The starting design was an 87-residue helical minibinder that laid its second and third helices against a DUF4936 family protein from Pseudomonadota. All structures and binding outcomes described here came from computation, not experiment.

Target sequence: MTDLYVYYRVARPRLTEARAAAAAVLDTMAASSGVTGTLHQRADDALTWMEVYRNIPDADPFLVTLDAAVDAAGLMACLDGERHVERFILCA

Starting binder sequence: SLEERKKRLREKIARQSEGLSDEEKELIEKLYEMFRRRHAARPEGLSEEEIEVKALAALSIVIKAAKKQAREKGSSVKEELRSLLNA

Predicted starting complex, target first:
Amino acid sequence: MTDLYVYYRVARPRLTEARAAAAAVLDTMAASSGVTGTLHQRADDALTWMEVYRNIPDADPFLVTLDAAVDAAGLMACLDGERHVERFILCA
Amino acid sequence: SLEERKKRLREKIARQSEGLSDEEKELIEKLYEMFRRRHAARPEGLSEEEIEVKALAALSIVIKAAKKQAREKGSSVKEELRSLLNA
């Protein structure tokens, strides 16, 4: 079981587009994997967002589909800087 | 409109399905029904048209990903689609 934390900074002029793109990504992952993600903003910076996906059975195929969903939604064009993906597993 | 978007998605999926085997098309139908059921179960209470559009959008993305993976790994589209159905 893997948890994914995906974070990035949204370019302010593209905020509306970014919100729609992120929603489309979460929708795709909910349908294709059954994992319902949540979208968060940093408490002290509304343009820094984090997508949280919990309890992923197999992270590798999940990440392939996630990358395809990001591409289809055009999310990268809405960002200021890079998109970061971090994978966590439960400590033994 | 949702109706126009649904039409475009169905046309796109038809093009993506060209040349696929009968078994691969069957797997795509099963994936579509699975995606529809997952969206229908969401607490937001999505409308039937919203559910259909969202399921078609996810399906188009998944078909593209399966083809890419089959190409890159030297596997088959069938194997990649079956893997998604069992996930």

On binder helix 2, F35 packed against target A31 and S32, and H39 against target D27 and A31. Binder R38 hydrogen-bonded to the backbone of target A31 and S32 and lay against A31 and G34, where that target helix gives way to a loop. Binder R42, in the loop after helix 2, and K54, on helix 3, both formed salt bridges with target D27.

Further along binder helix 3, A58 rested on target T28, while I61 reached from T28 to A68, A69 and A72 on another target helix. Binder K64 paired with target D71, and binder Q69 touched target V64.

Swaps always refer to binder residues. Each design was built on and compared with the baseline, the best design up to that point.

## Design 1: F35L/R38T

F35L/R38T ranked far worse than the starting baseline. No reliable complex emerged, so the new contacts were unknown. Leucine offers less surface than the phenyl ring that had covered target A31 and S32, and threonine is probably too short to reach their backbone as arginine had. Either loss could have been responsible.

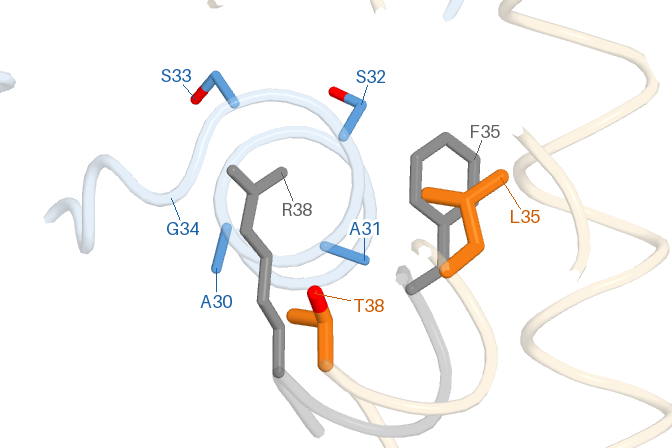
F35L/R38T near target A31, S32 and G34, with old side chains in gray, new ones in orange and target residues in blue. In every panel, a dashed line is a polar contact in that particular model; the text goes by what most predictions agree on, which may be fewer bonds.

## Design 2: R42E

R42E made a much poorer predicted binder. Arginine had formed a salt bridge with target D27, and with glutamate there the binder found no dependable placement. The likely problem was repulsion from setting one negative charge beside another.

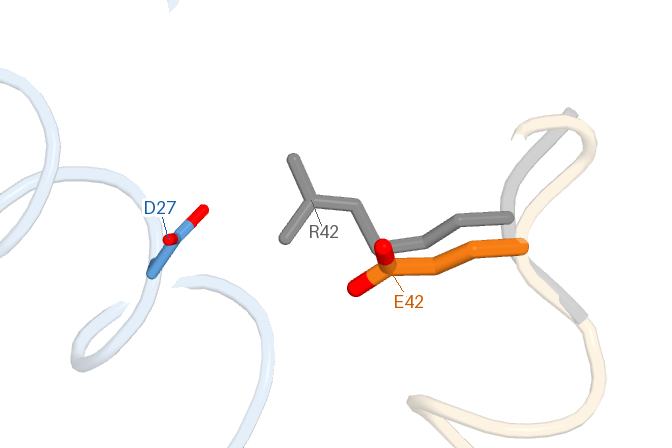
R42E beside target D27.

## Design 3: R38F/I61E

With R38F/I61E, predicted binding was far weaker. The docking became uncertain, but both swaps were chemically suspect. Phenylalanine cannot donate arginine's hydrogen bonds to the target backbone at A31 and S32, and glutamate would bring a charge to the largely nonpolar patch of target T28, A68, A69 and A72.

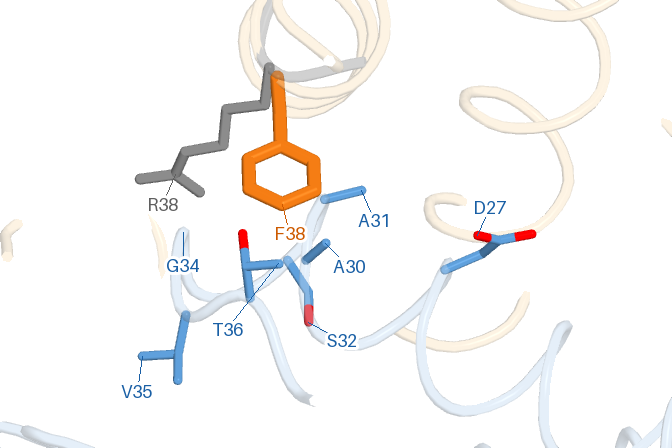
R38F laid onto the earlier pose, near target A31, S32 and G34.

## Design 4: R38S/A65M

The pair R38S/A65M was predicted to be very harmful. Serine probably fell short of the target backbone that R38 had held. Binder A65 had only grazed target V64 and A68, and methionine may have crowded that gap. Without a trustworthy model of the complex, neither idea could be checked.

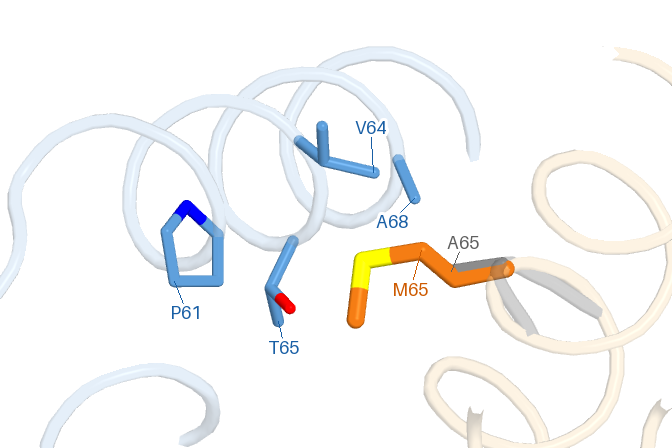
A65M laid onto the earlier pose, near target V64, T65 and A68.

## Design 5: H39M

H39M ranked far better and became the new baseline. Histidine had lain against target D27 and A31, whereas methionine packed on A30 and A31. Binder R38 also gained contact with target S33. Alanines expose small methyl groups, and a flexible, nonpolar side chain plausibly fitted over them more closely than a rigid, polar ring.

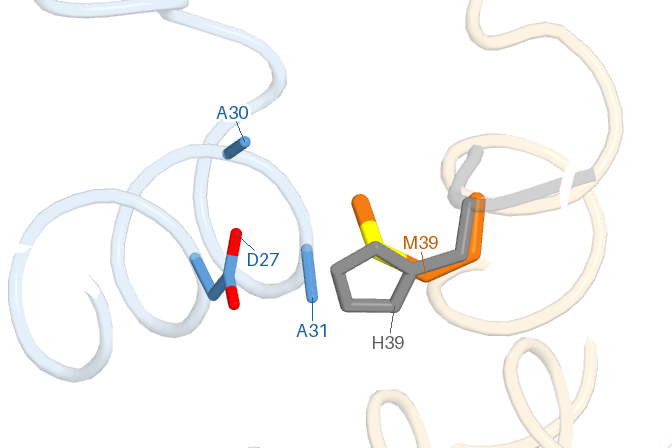
H39M beside target D27, A30 and A31.

## Design 6: F35T/A58D

Predicted binding became much weaker with F35T/A58D. No convincing arrangement of the two chains remained. Threonine removed the ring that had covered target A31 and S32, while aspartate put a charge where a methyl group had met target T28. Their separate effects could not be read from this pair.

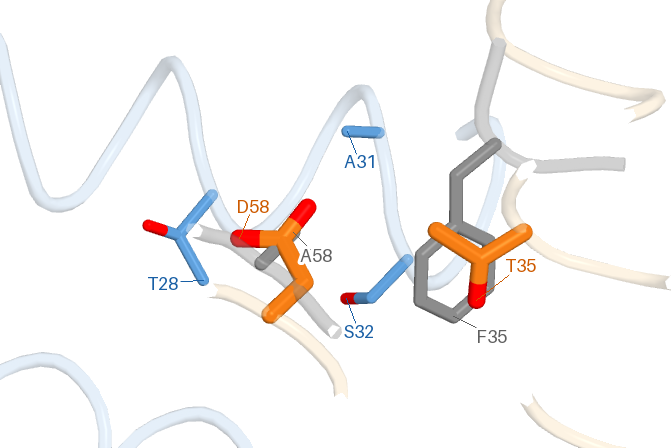
F35T/A58D near target T28, A31 and S32.

## Design 7: A58D

A58D alone also ranked far worse. Aspartate kept the packing on target T28 and added a hydrogen bond to it, and binder A65 settled against target V64. However, binder R38 lost its packing on target S33, M39 on A30, and K54 on D27.

The larger, charged side chain seemed to have unsettled its neighbors, perhaps also paying a price for shedding water. A new hydrogen bond did not guarantee a better design.

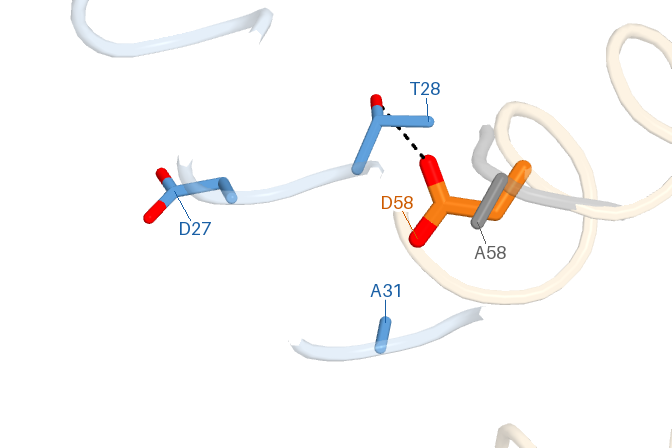
A58D beside target D27, T28 and A31.

## Design 8: R38L/Q69H

R38L/Q69H gave a far poorer predicted binder. Leucine still packed on target S33 and G34 but could not hydrogen-bond to the backbone of A31 and S32. Histidine touched target V64, as glutamine had. Elsewhere, binder K54 stopped packing on target D27, and binder A58 came away from T28.

The missing hydrogen bonds were a plausible cause, since exposed carbonyls at a helix end welcome a positively charged donor, but Q69H may have contributed.

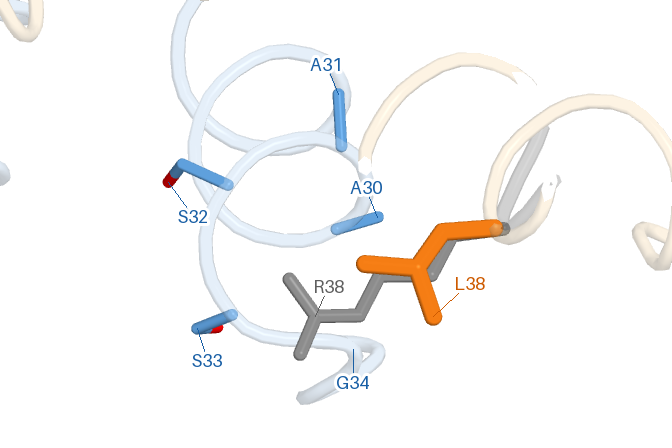
R38L near target A31, S32, S33 and G34.

## Design 9: R42M

R42M was predicted to be harmless, ranking about level with the baseline, and was not carried forward. The salt bridge to target D27 disappeared, and methionine made no lasting contact in its place. That bridge was apparently dispensable, perhaps because binder K54 also paired with D27. The earlier R42E result therefore more likely reflected repulsion than the absence of arginine.

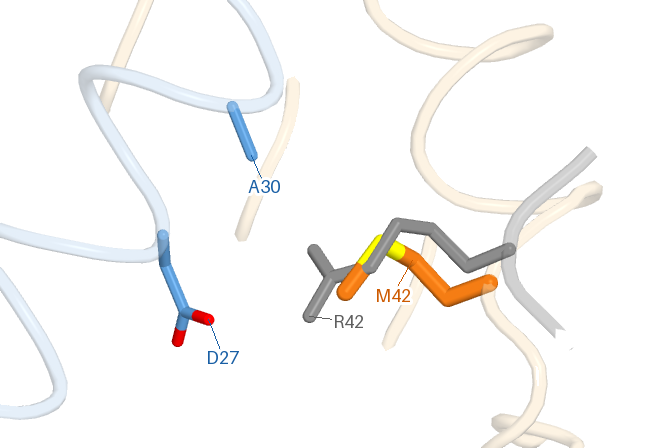
R42M near target D27 and A30.

## Design 10: K54L/Q69T

K54L/Q69T ranked well below the baseline, a large setback. Leucine still packed on target D27 but could not form lysine's salt bridge. Threonine only brushed target V64, where the longer glutamine had packed, and the binder shifted on the target. The charge at binder position 54 may have mattered more than that at 42, although the second swap left this uncertain.

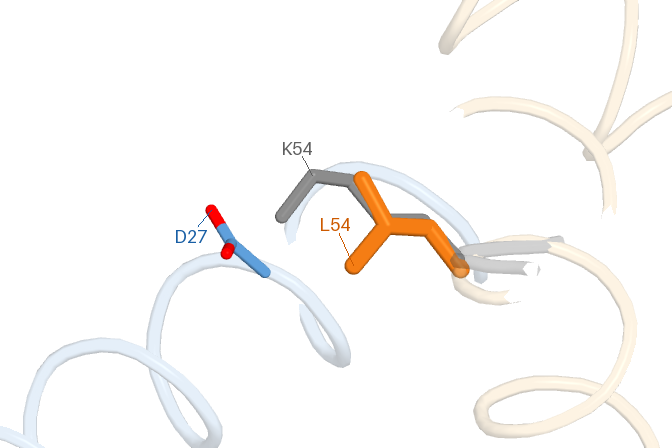
K54L beside target D27.

## Design 11: F35W/M39L

For F35W/M39L, predicted binding was much weaker. Tryptophan kept the packing on target A31 and S32 and added a hydrogen bond to the S32 backbone. Leucine touched target A31 but missed A30, which methionine had reached. Target D27 also lost its salt bridge with binder R42 and its packing with K54.

The bulkier ring or the shorter, branched leucine may have changed how helix 2 was seated.

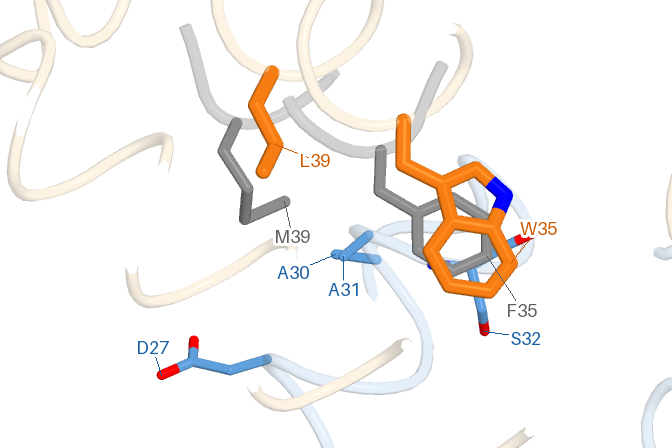
F35W/M39L near target D27, A30, A31 and S32.

## Design 12: K54I/A58K

The swaps K54I/A58K were predicted to be strongly harmful. The complex could not be modelled with confidence. Isoleucine removed the charge that had paired with target D27, and a lysine one helical turn along did not compensate. That long side chain may have lacked room where alanine had sat against target T28.

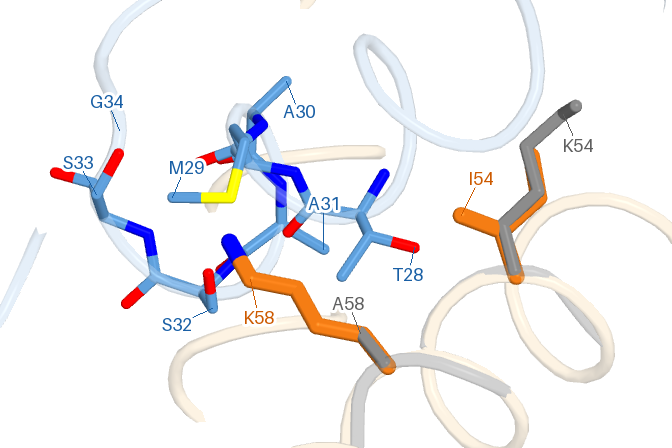
K54I/A58K laid onto the earlier pose, near target T28, A31 and S32.

## Design 13: F35L/K54G

F35L/K54G produced a much poorer predicted binder. It adopted a different pose, in which L35 merely skimmed target D27 and G54 skimmed target A20 and A24. Both the ring on target A31 and S32 and the lysine bridge to D27 were gone, which probably left too little to hold the original placement. Glycine also tends to loosen a helix.

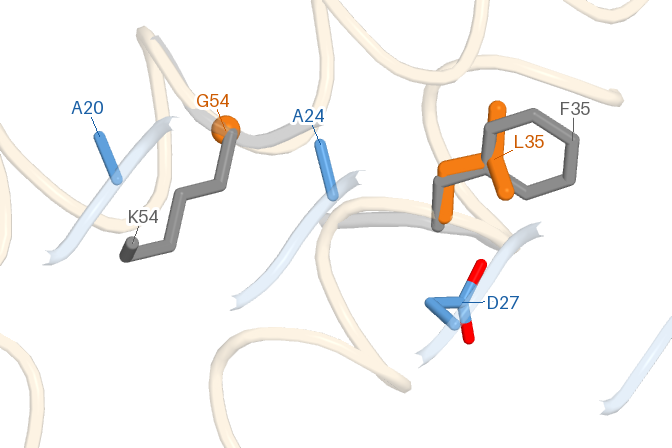
F35L/K54G with the old binder laid onto the new pose, near target A20, A24 and D27.

## Design 14: S60A/I61V

S60A/I61V ranked better and became the baseline, keeping H39M. Valine retained isoleucine's packing on target T28, A68 and A69 but no longer reached A72. Binder position 60 made no persistent target contact before or after.

The contacts did not explain the gain. Alanine favors helices more than serine does, and the smaller valine may have fitted more comfortably, but neither swap was tested alone.

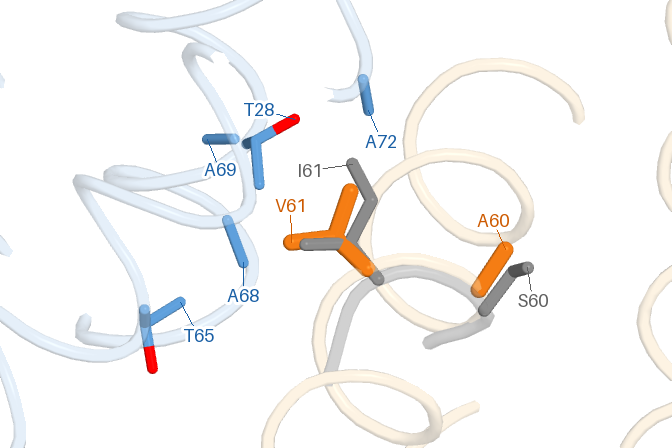
S60A/I61V near target T28, A68, A69 and A72.

## Design 15: F35L/A58K

Against this baseline, F35L/A58K made predicted binding far weaker. No well-defined docking survived. As in earlier pairs, leucine reduced the surface available to target A31 and S32, and lysine brought bulk and charge toward target T28. Keeping binder K54 this time was not enough to preserve the interface.

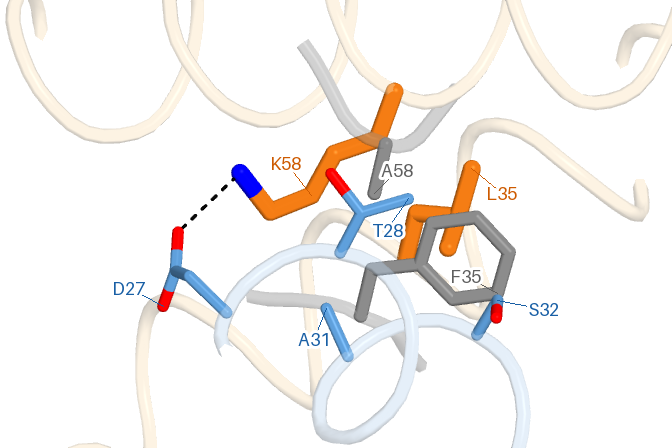
F35L/A58K near target D27, T28, A31 and S32.

## Design 16: L27I/M34Q

L27I/M34Q left the ranking essentially unchanged, and the baseline stayed. Both positions lay on binder helix 2, and neither held a contact with the target before or after. The swaps were probably tolerated because they left the binding face alone.

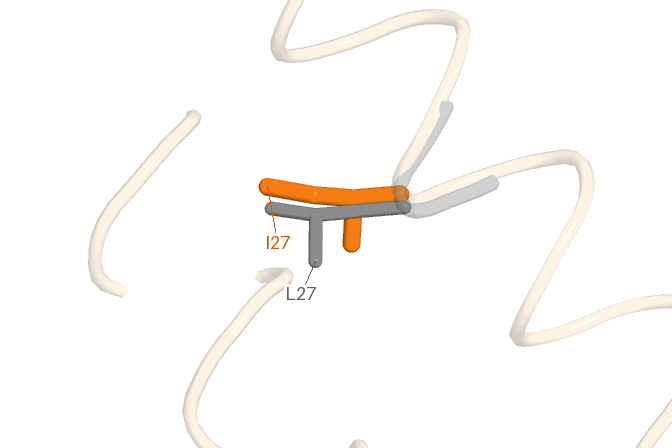
L27I, with no target residue close enough to be drawn.

## Design 17: L20F/L84F

L20F/L84F was about as good a predicted binder as the baseline and was not kept. Binder position 20, in a loop, stayed clear of the target. On binder helix 4, F84 packed against target T65, which leucine had not steadily touched, but this added contact brought no evident benefit.

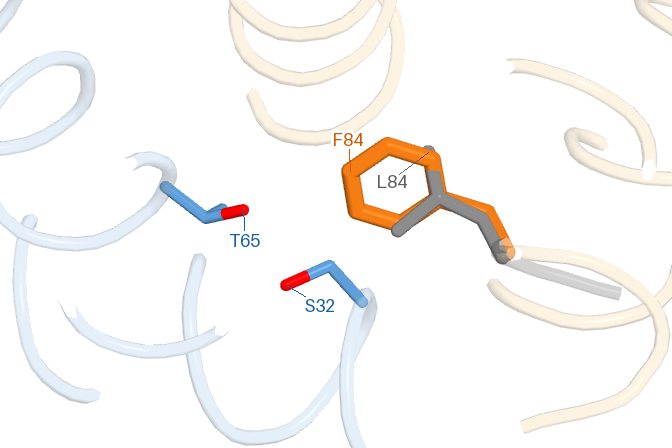
L84F near target S32 and T65.

## What the predictions favor

The best design overall was design 14, carrying H39M/S60A/I61V. It ranked far better than the start, and its interface was predicted with confidence.

Final binder sequence: SLEERKKRLREKIARQSEGLSDEEKELIEKLYEMFRRRMAARPEGLSEEEIEVKALAALAVVIKAAKKQAREKGSSVKEELRSLLNA

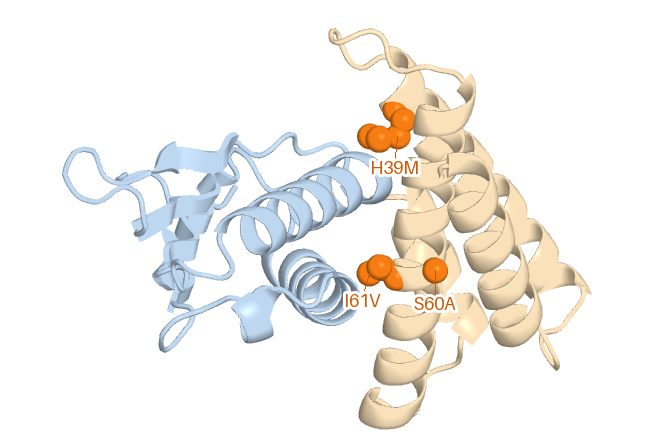
The final complex, with the target in pale blue, the binder in pale orange and the side chains that differ from the start as orange spheres.

The predictions favored close nonpolar packing on the target's small side chains. The clearest case was methionine at binder position 39, covering target A30 and A31. Alanine suited binder position 58 against target T28, and valine at 61, introduced together with alanine at 60, sat across target T28, A68 and A69.

They also favored keeping binder F35 on target A31 and S32, R38 hydrogen-bonded to the backbone of those residues, and K54 paired with target D27, with binder Q69 resting on target V64. Every design that replaced one of these ranked far worse, though always with a second swap present, so their individual importance remained an inference.

The clearest things to avoid were acidic side chains at binder positions 42 and 58, although position 42 tolerated neutral methionine. Lysine at 58 and glutamate at 61 appeared only in much poorer predicted binders. Overall, the models preferred a compact nonpolar face, with positive side chains meeting target D27 and the backbone at the end of its helix.